The target is a bacterial OmdA domain containing protein.

Target sequence: MNQIDFITCADATEWETWLAANHATVDEIWVRIAKKNAPSPSVTITETLDGALCYGWIDSHRRALDAHHYLQRYSPRRARSPWSQVNVAKAEALIAAGRMRPVGYAAIEEAVADGRWAAAYERQRTAEIPAELAAALAEMPGAQAAYAALGRSDQYRLFLPILKATSPTARANRVSQAIDALTEELAVHRLGSSSSPQSGVPGAVHHERPHSAATP

Starting binder sequence: MPPDVLVFFTDDKLYFVVKDSEYSPELEEMIEEYEEELKGLSIEEAEELFDDFLEELLDIFPDADIVFMYADDDEVEEELEKYLAFLKSA

Modelled complex:
């Protein structure tokens, strides 16, 4: 006997129909999601998170089901639950697409009122473009123009991996990848120098990667 | 009931909390491979790689309840401390 009740949805429409009918009275649901290599599709993990955000719901738990499917849990967002940069960006996209529902707006308004929304947004607004990326863009007018055309959130997403790099090699690789992402539309353009120097930046700070074991 | 696996995802790191009995050299190697691939990806590319990682993790832990979230390093430390405090108070 299956210990977890779950629903199946063929697509985003079935999922959002379930949410419309149930979001106010049900306190959790498990949705069956087809794995990427499954022979038959289902509603996708992206579509289920998008629908959940529209109704003030959030993902949290995932469990194995069978060779071709897993279960994803959704529940109403708890009061004062944190808003990640990723979910702020997704919510903004859903608003721009006209998809956000009144209860989803209510969750956002609570986060705005108590500072959680601004905290995520302020990190995006106050982070400076890394000097290495700025220098590389200055050598490539096409890439510079593509970067300048991005909205602030997209600029931040582009350079955040560079900010979080823990070694000079990782940092250089991420600068190159940011440039590559900007120039996909500019396939005829020669890429700028991938050997851009980090002149004027003092030596790197090393950090060990954390390994965690749970301690009860 | 706390989950069997807790994963925090940042732009270039995966933080894992698993029971000592579930932490193996094979798991560590898989984590290192994914962290290496994460380097230099956009957020969208990283989300796709993370979904692939979670699918593989579910194959390794077929009975596991996996909790995950996106966070920067500051958020990860706060959430991990809250989780560990919850375990101690339970």
């Amino acid at each position: 006997m299956n210990q977890i009740d779950f629903i199946t949805c063929a697509d985003a429409t079935e999922w959002e129909t379930w949410l419309a009918a149930n979001h106010a009275t049900v306190d959790e649901i498990w949705v069956r999601i087809a794995k990427k290599n499954a022979p038959s599709p289902s509603v996708t993990i992206t579509e289920t998170l998008d629908g959940a955000l529209c109704y003030g719901w959030i993902d949290s738990h995932r469990r194995a089901l069978d060779a071709h499917h897993y279960l994803q849990r959704y529940s109403p967002r708890r009061a004062r639950s944190p808003w990640s940069q990723v979910n702020v960006a997704k919510a903004e996209a859903l608003i721009a697409a006209g998809r956000m529902r009144p209860v989803g707006y209510a969750a956002i308004e609570e986060a705005v009122a108590d500072g959680r929304w601004a905290a995520a947004y302020e990190r995006q607004r106050t982070a400076e473009i890394p000097a290495e990326l700025a220098a590389a863009l200055a050598e490539m007018p096409g890439a510079q123009a593509a970067y300048a055309a991005l909205g602030r959130s997209d600029q931040y997403r582009l350079f955040l991996p560079i900010l979080k790099a823990t070694s000079p090699t990782a940092r250089a690789n991420r600068v190159s990848q940011a440039i590559d992402a900007l120039t996909e539309e500019l396939a005829v353009h020669r890429l700028g120098s991938s050997s851009s120097p980090q002149s004027g930046v003092p030596g790197a700070v090393h950090h060990e990667r954390p390994h965690s074991a749970a301690t009860p | 009931m706390p989950p069997d696996v807790l994963v925090f995802f940042t732009d270039d790191k995966l933080y894992f909390v698993v029971k000592d009995s579930e932490y193996s050299p094979e798991l560590e190697e898989m984590i290192e491979e994914y962290e290496e691939e994460l380097k230099g990806l956009s957020i969208e590319e990283a989300e796709e790689l993370f979904d692939d990682f979670l699918e593989e993790l579910l194959d390794i832990f077929p009975d596991a309840d996996i909790v995950f979230m996106y966070a920067d390093d500051d958020e990860v430390e706060e959430e991990l401390e809250k989780y560990l405090a919850f375990l101690k108070s339970a």

All structures and outcomes here are computed predictions, and none has been tested experimentally.

## Design 1

Q: Is predicted binding preserved, improved, or reduced following L54Q in the starting binder?

A: Reduced, so the starting binder remains the template, the best design so far. L54, in the binder's second helix, rests against target R62, whereas the mutant has no reliable pose. Leucine probably suits the nonpolar stem of that arginine better than a polar amide does.

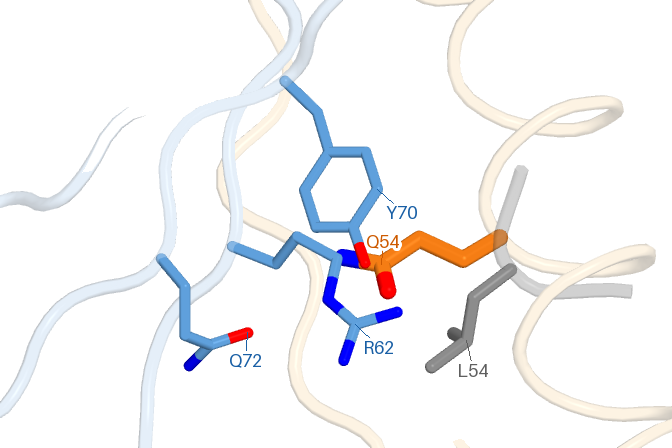
L54Q overlaid on the template's pose near target R62, Y70 and Q72, with the old side chain gray, the new one orange and target residues blue. Here and below, any dashes link polar atoms that lie close in one sampled model; some don't hold up in repeat predictions, and the text doesn't count them.

## Design 2

Q: Is K39A/E47W/D73P expected to be affinity-enhancing or affinity-reducing?

A: Expected to be reducing. The model cannot place this mutant with confidence. Binder loop residues K39 and D73 have no lasting target contacts, but E47, in the second helix, forms a salt bridge with target K90. Tryptophan cannot supply that charge, though its effect is not isolated.

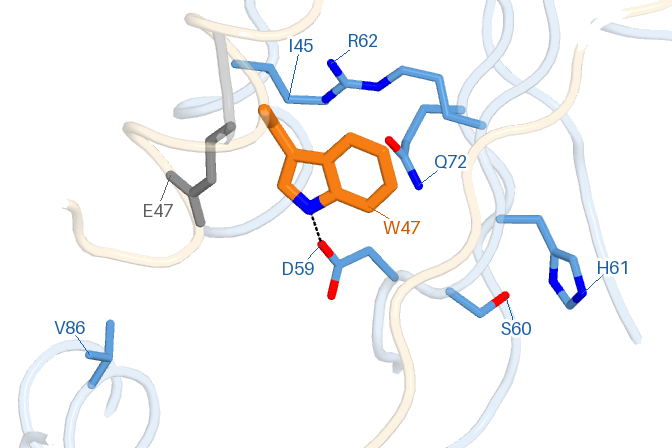
E47W among target residues including I45, R62 and V86.

## Design 3

Q: If the binder carried I31E/E48D/Y70V, would its predicted binding get stronger?

A: No, it would weaken, leaving the pose uncertain. In the template, Y70 on the third strand lies against target V86, and E48 grazes target K36. Shortening both may cost contact, while a charge replacing I31, away from the interface, could disturb the binder's first helix.

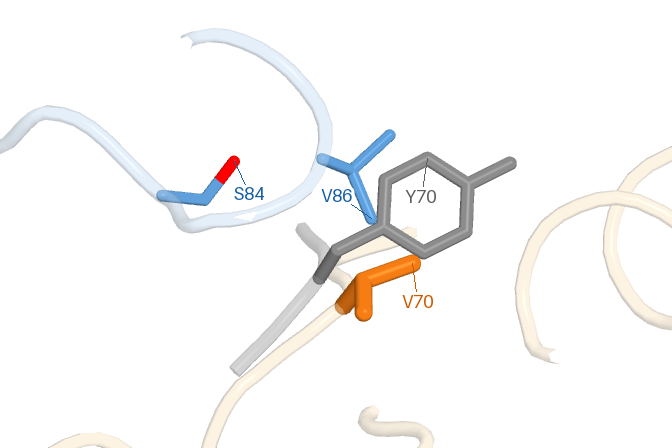
Y70V overlaid on the template's pose near target S84 and V86.

## Design 4

Q: Which label fits the predicted effect of D51Q/D52Y/L87Y: beneficial, detrimental, or neutral?

A: Detrimental. Binder D51 and D52, in the second helix, form salt bridges with target R62 and K36 respectively, while L87 has no persistent contact. The mutant docks unreliably, perhaps because two acids facing a basic surface disappear together.

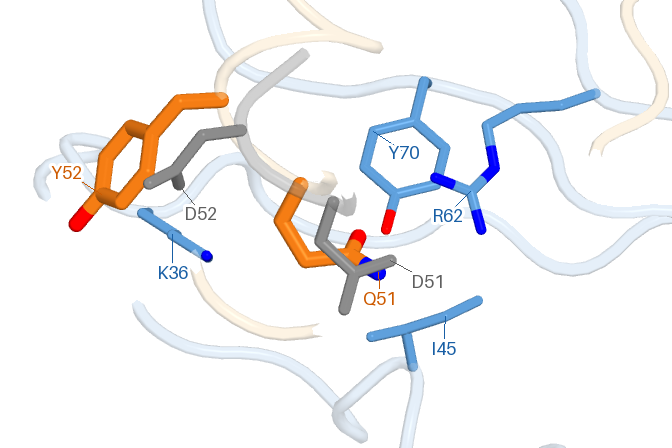
D51Q and D52Y overlaid on the template's pose near target K36, I45 and R62.

## Design 5

Q: Is predicted binding preserved, improved, or reduced following D52S/A64G/D72E?

A: Reduced, with no dependable pose. Serine removes the charge that pairs binder D52 with target K36, and glycine may loosen a binder loop that skims target R62 to A64. D72E keeps the charge that pairs with target R123 but lengthens its reach. The three effects cannot be separated here.

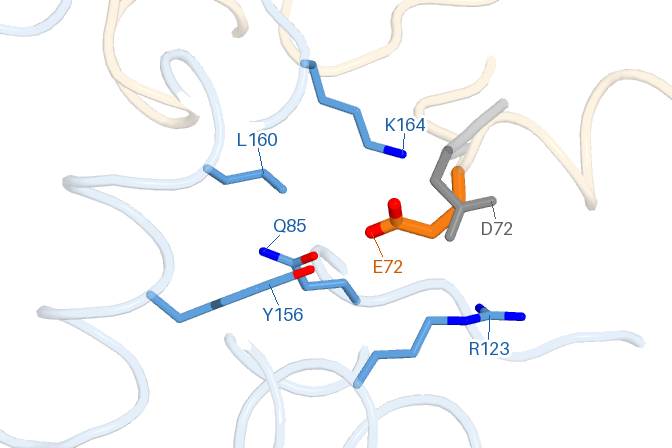
D72E overlaid on the template's pose near target Q85, R123 and K164.

## Design 6

Q: Is Y23F/E32I/L54Y expected to be affinity-enhancing or affinity-reducing?

A: Expected to be reducing. Of these binder residues, only L54 steadily touches the target, at R62, and the mutant's placement is unresolved. A bulky ring may fit there less well than leucine, although the other mutations could contribute.

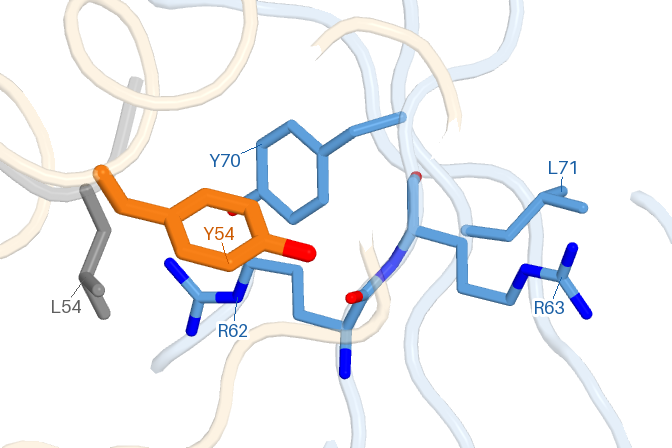
L54Y overlaid on the template's pose near target R62, R63 and Y70.

## Design 7

Q: If the binder carried D11E, would its predicted binding get stronger?

A: No, it would weaken. Binder D11 sits in a loop against target K164, and with glutamate no convincing complex emerges. The charge is unchanged, so the loop may need the shorter side chain.

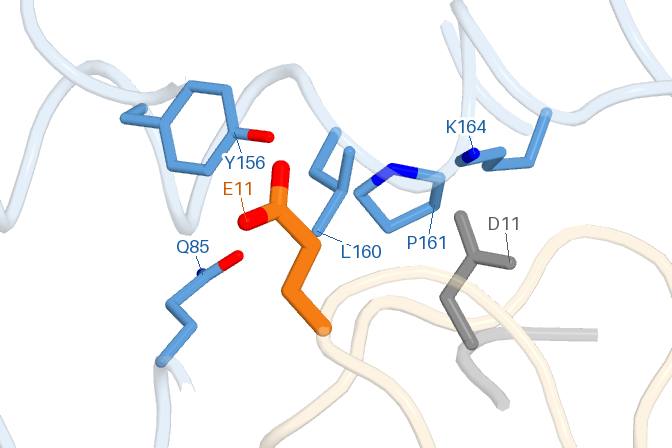
D11E overlaid on the template's pose near target L160, P161 and K164.

## Design 8

Q: Which label fits the predicted effect of K39D: beneficial, detrimental, or neutral?

A: Detrimental. The mutant has no trustworthy pose, yet binder K39 holds no regular target contact to lose. The contacts do not explain this result.

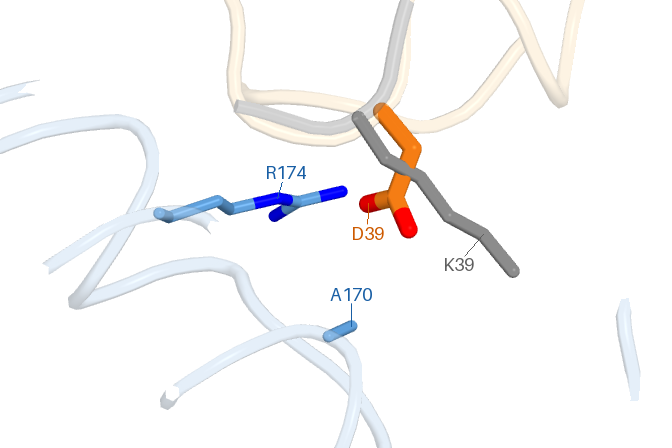
K39D overlaid on the template's pose near target A170 and R174.

## Design 9

Q: Is predicted binding preserved, improved, or reduced following D12L/V18H/I66E?

A: Reduced, and the docking becomes uncertain. Leucine cannot keep binder D12's salt bridge with target R174. Binder I66 hydrogen-bonds to target R62 backbone to backbone, which glutamate could also do in principle. However, polar replacements there and at V18, off the interface, might unsettle the binder's fold.

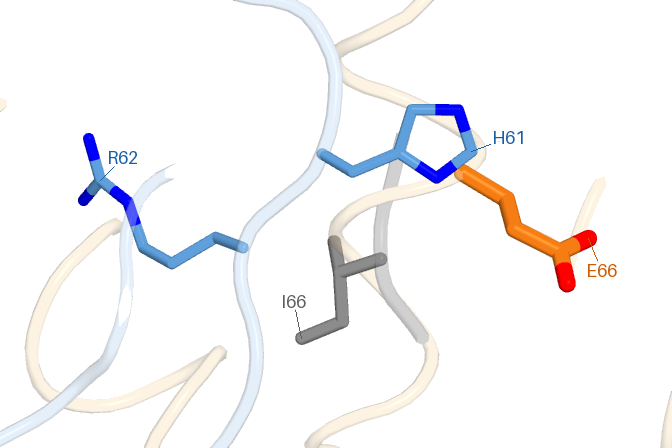
I66E overlaid on the template's pose near target H61 and R62.

## Design 10

Q: Is E32M/E55R/P62S expected to be affinity-enhancing or affinity-reducing?

A: Expected to be reducing, with no clear binding position. Binder E55 leans on target K35 and Y70 and hydrogen-bonds to the target's K36 backbone. Putting arginine beside those lysines is a plausible cause, though unproven. Binder P62 only brushes target A64, and E32 has no stable contact.

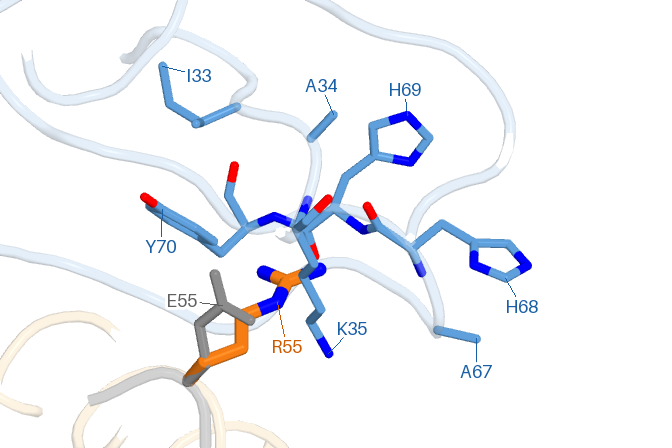
E55R overlaid on the template's pose near target K35, H68 and Y70.

## Design 11

Q: If the binder carried L54R, would its predicted binding get stronger?

A: No, it would weaken. A positive charge replaces the leucine beside target R62, and the pose is again unreliable. Together with the glutamine and tyrosine variants, this suggests that binder position 54 prefers a medium-sized aliphatic side chain.

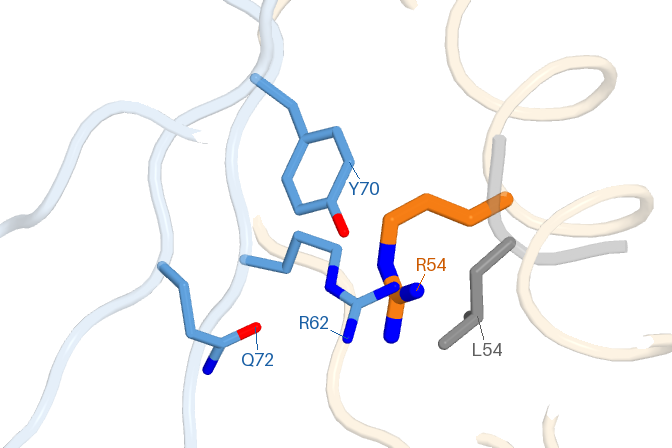
L54R overlaid on the template's pose near target R62, Y70 and Q72.

## Design 12

Q: Which label fits the predicted effect of K39R/E47D/D51N: beneficial, detrimental, or neutral?

A: Beneficial, by a large margin, and this becomes the template. The binder shifts, with D47 keeping the salt bridge to target K90 and adding contact with target V86. Binder N51 trades the salt bridge to target R62 for a hydrogen bond and nestles against target I45, while R39 just grazes target S212.

Elsewhere, binder D11 hydrogen-bonds to the target's Q85 backbone, and binder F68 meets target S60. Short polar side chains may let the second helix seat better, but no single mutation can take the credit.

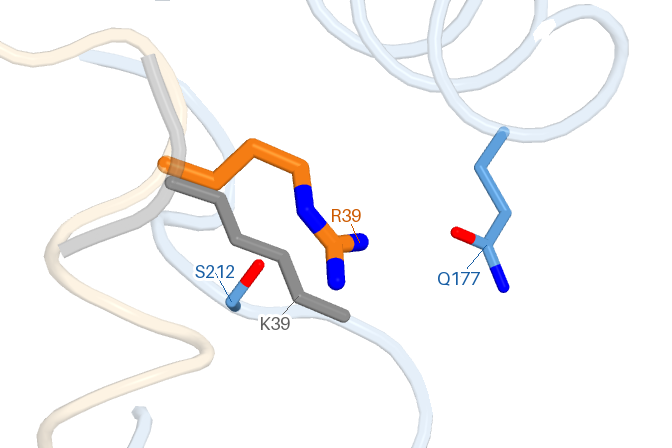
K39R near target Q177 and S212, with the old binder overlaid on the new pose.

## Design 13

Q: Is predicted binding preserved, improved, or reduced following E37K?

A: Preserved, and the template stays. Neither side chain at this first-helix position holds on to the target. The pose shifts: binder D11 swaps target Q85 for a salt bridge with target R125, binder D12 and K13 reach target S153, and binder F68 loses its backbone bond to target S60. These changes appear to balance.

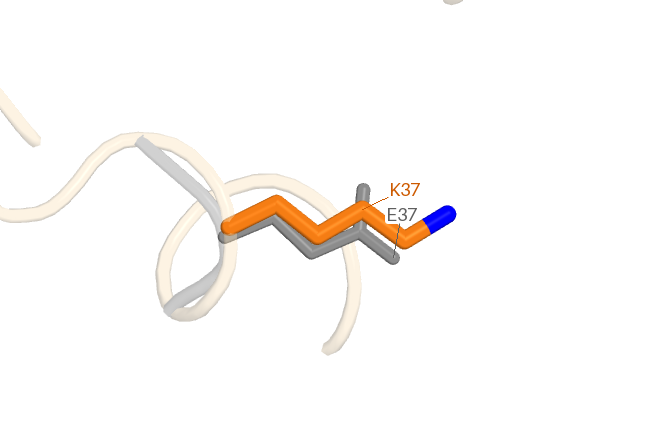
E37K, with the old binder overlaid on the new pose and no target residue close enough to draw.

## Design 14

Q: Is E33S/N51E/D65Q expected to be affinity-enhancing or affinity-reducing?

A: Expected to be strongly reducing, with no credible pose. Glutamine cannot keep binder D65's salt bridge with target R63, and binder E33 has no consistent contact. At position 51, glutamate may be too long for the space by target I45 and R62. That would fit the glutamine in design 4, though neither mutation is tested alone.

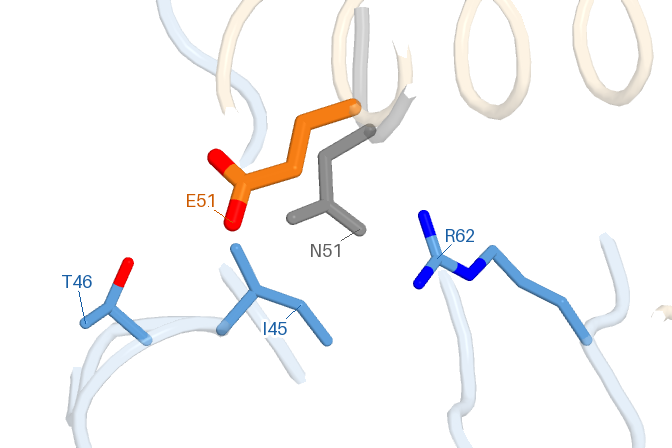
N51E overlaid on the template's pose near target I45, T46 and R62.

## Design 15

Q: If the binder carried D72E, would its predicted binding get stronger?

A: Yes, it would, and this becomes the template. Since the shift in design 12, binder D72 has lacked a steady partner, and the longer glutamate now reaches target R123 to form a salt bridge. As the pose adjusts, binder Y70 also hydrogen-bonds to R123 and binder D12 meets target K164, while binder D65 loses its hydrogen bond to target H61. The loss in design 5 therefore probably reflects the accompanying mutations or the earlier template.

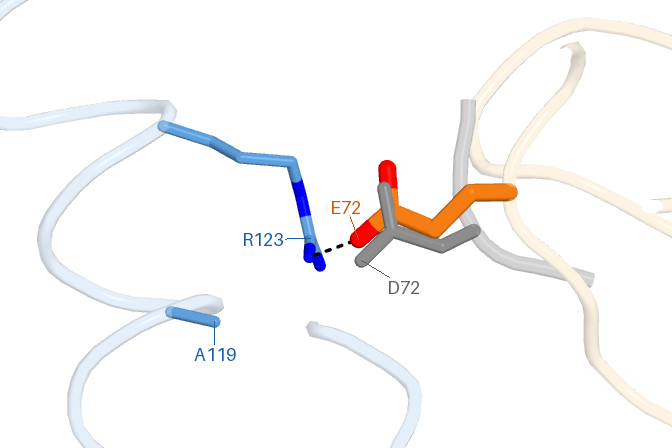
D72E near target A119 and R123.

## Design 16

Q: Which label fits the predicted effect of I43A/D47W/E79A: beneficial, detrimental, or neutral?

A: Detrimental. In the template, binder I43 fits against target Q85, V86, A89 and S153, and binder D47 pairs with target K90. In the shifted mutant, A43 instead touches target S199, and W47 meets target T46, L49 and V201. Binder position 79 stays out of contact.

Binder E48 also loses its salt bridge to target K36, and binder L41 its backbone bond to target R157. New contacts with the target's C-terminal stretch apparently do not compensate.

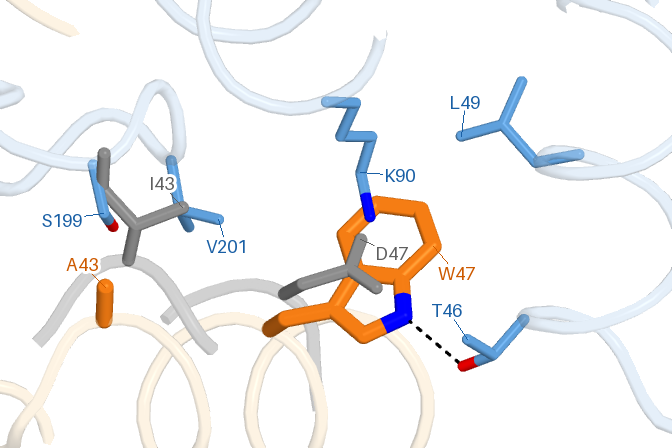
D47W and I43A near target T46, K90 and S199, with the old binder overlaid on the new pose.

## Design 17

Q: Is predicted binding preserved, improved, or reduced following F9Y?

A: Preserved, so the mutation is not carried forward. F9, on the binder's first strand, only skims target S84, and the added hydroxyl finds no lasting partner. The pose shifts and binder D65 regains its hydrogen bond to target H61, without evident benefit.

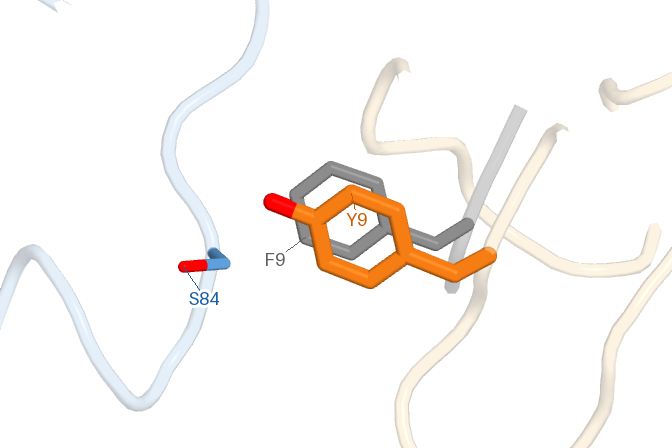
F9Y near target S84.

## What the predictions favor

The best binder is design 15, which carries K39R/E47D/D51N/D72E. It has a confidently modelled interface and is predicted to bind far better than the start.

Final sequence: MPPDVLVFFTDDKLYFVVKDSEYSPELEEMIEEYEEELRGLSIEEADELFNDFLEELLDIFPDADIVFMYAEDDEVEEELEKYLAFLKSA

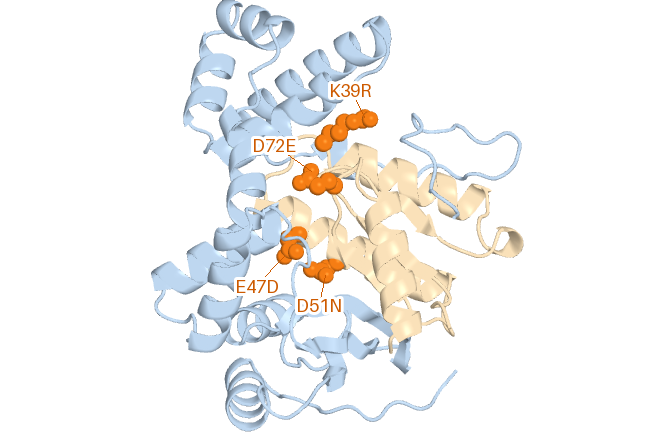
The whole final complex, with the target pale blue, the binder pale orange and the side chains that differ from the start as orange spheres.

The predictions favor an acidic binder face against this basic site. Binder D47 pairs with target K90, E48 and D52 with K36, D65 with R63, D11 and E72 with R123, and D12 and D73 with K164. Length matters as well as charge: single mutations favor aspartate at 11 and, in the later pose, glutamate at 72. Asparagine at 51 and arginine at 39, which finally hydrogen-bonds to target Q177, are supported only in combination with D47.

Aliphatic side chains supply much of the packing, with binder I43 against target V86 and A89, L54 against target R62, and L58 against target R62 to A64. The binder's third strand pairs its backbone with target S60 and R62 through F68 and I66, while binder Y70 lies on target P82 to S84.

The models disfavor glutamine or arginine at binder position 54 and aspartate at 39. Grouped mutations suggest, less firmly, avoiding tryptophan at 47, longer side chains at 51, tyrosine at 54, a positive charge at 55, a smaller residue at 43, and loss of the acids at 12, 52 and 65.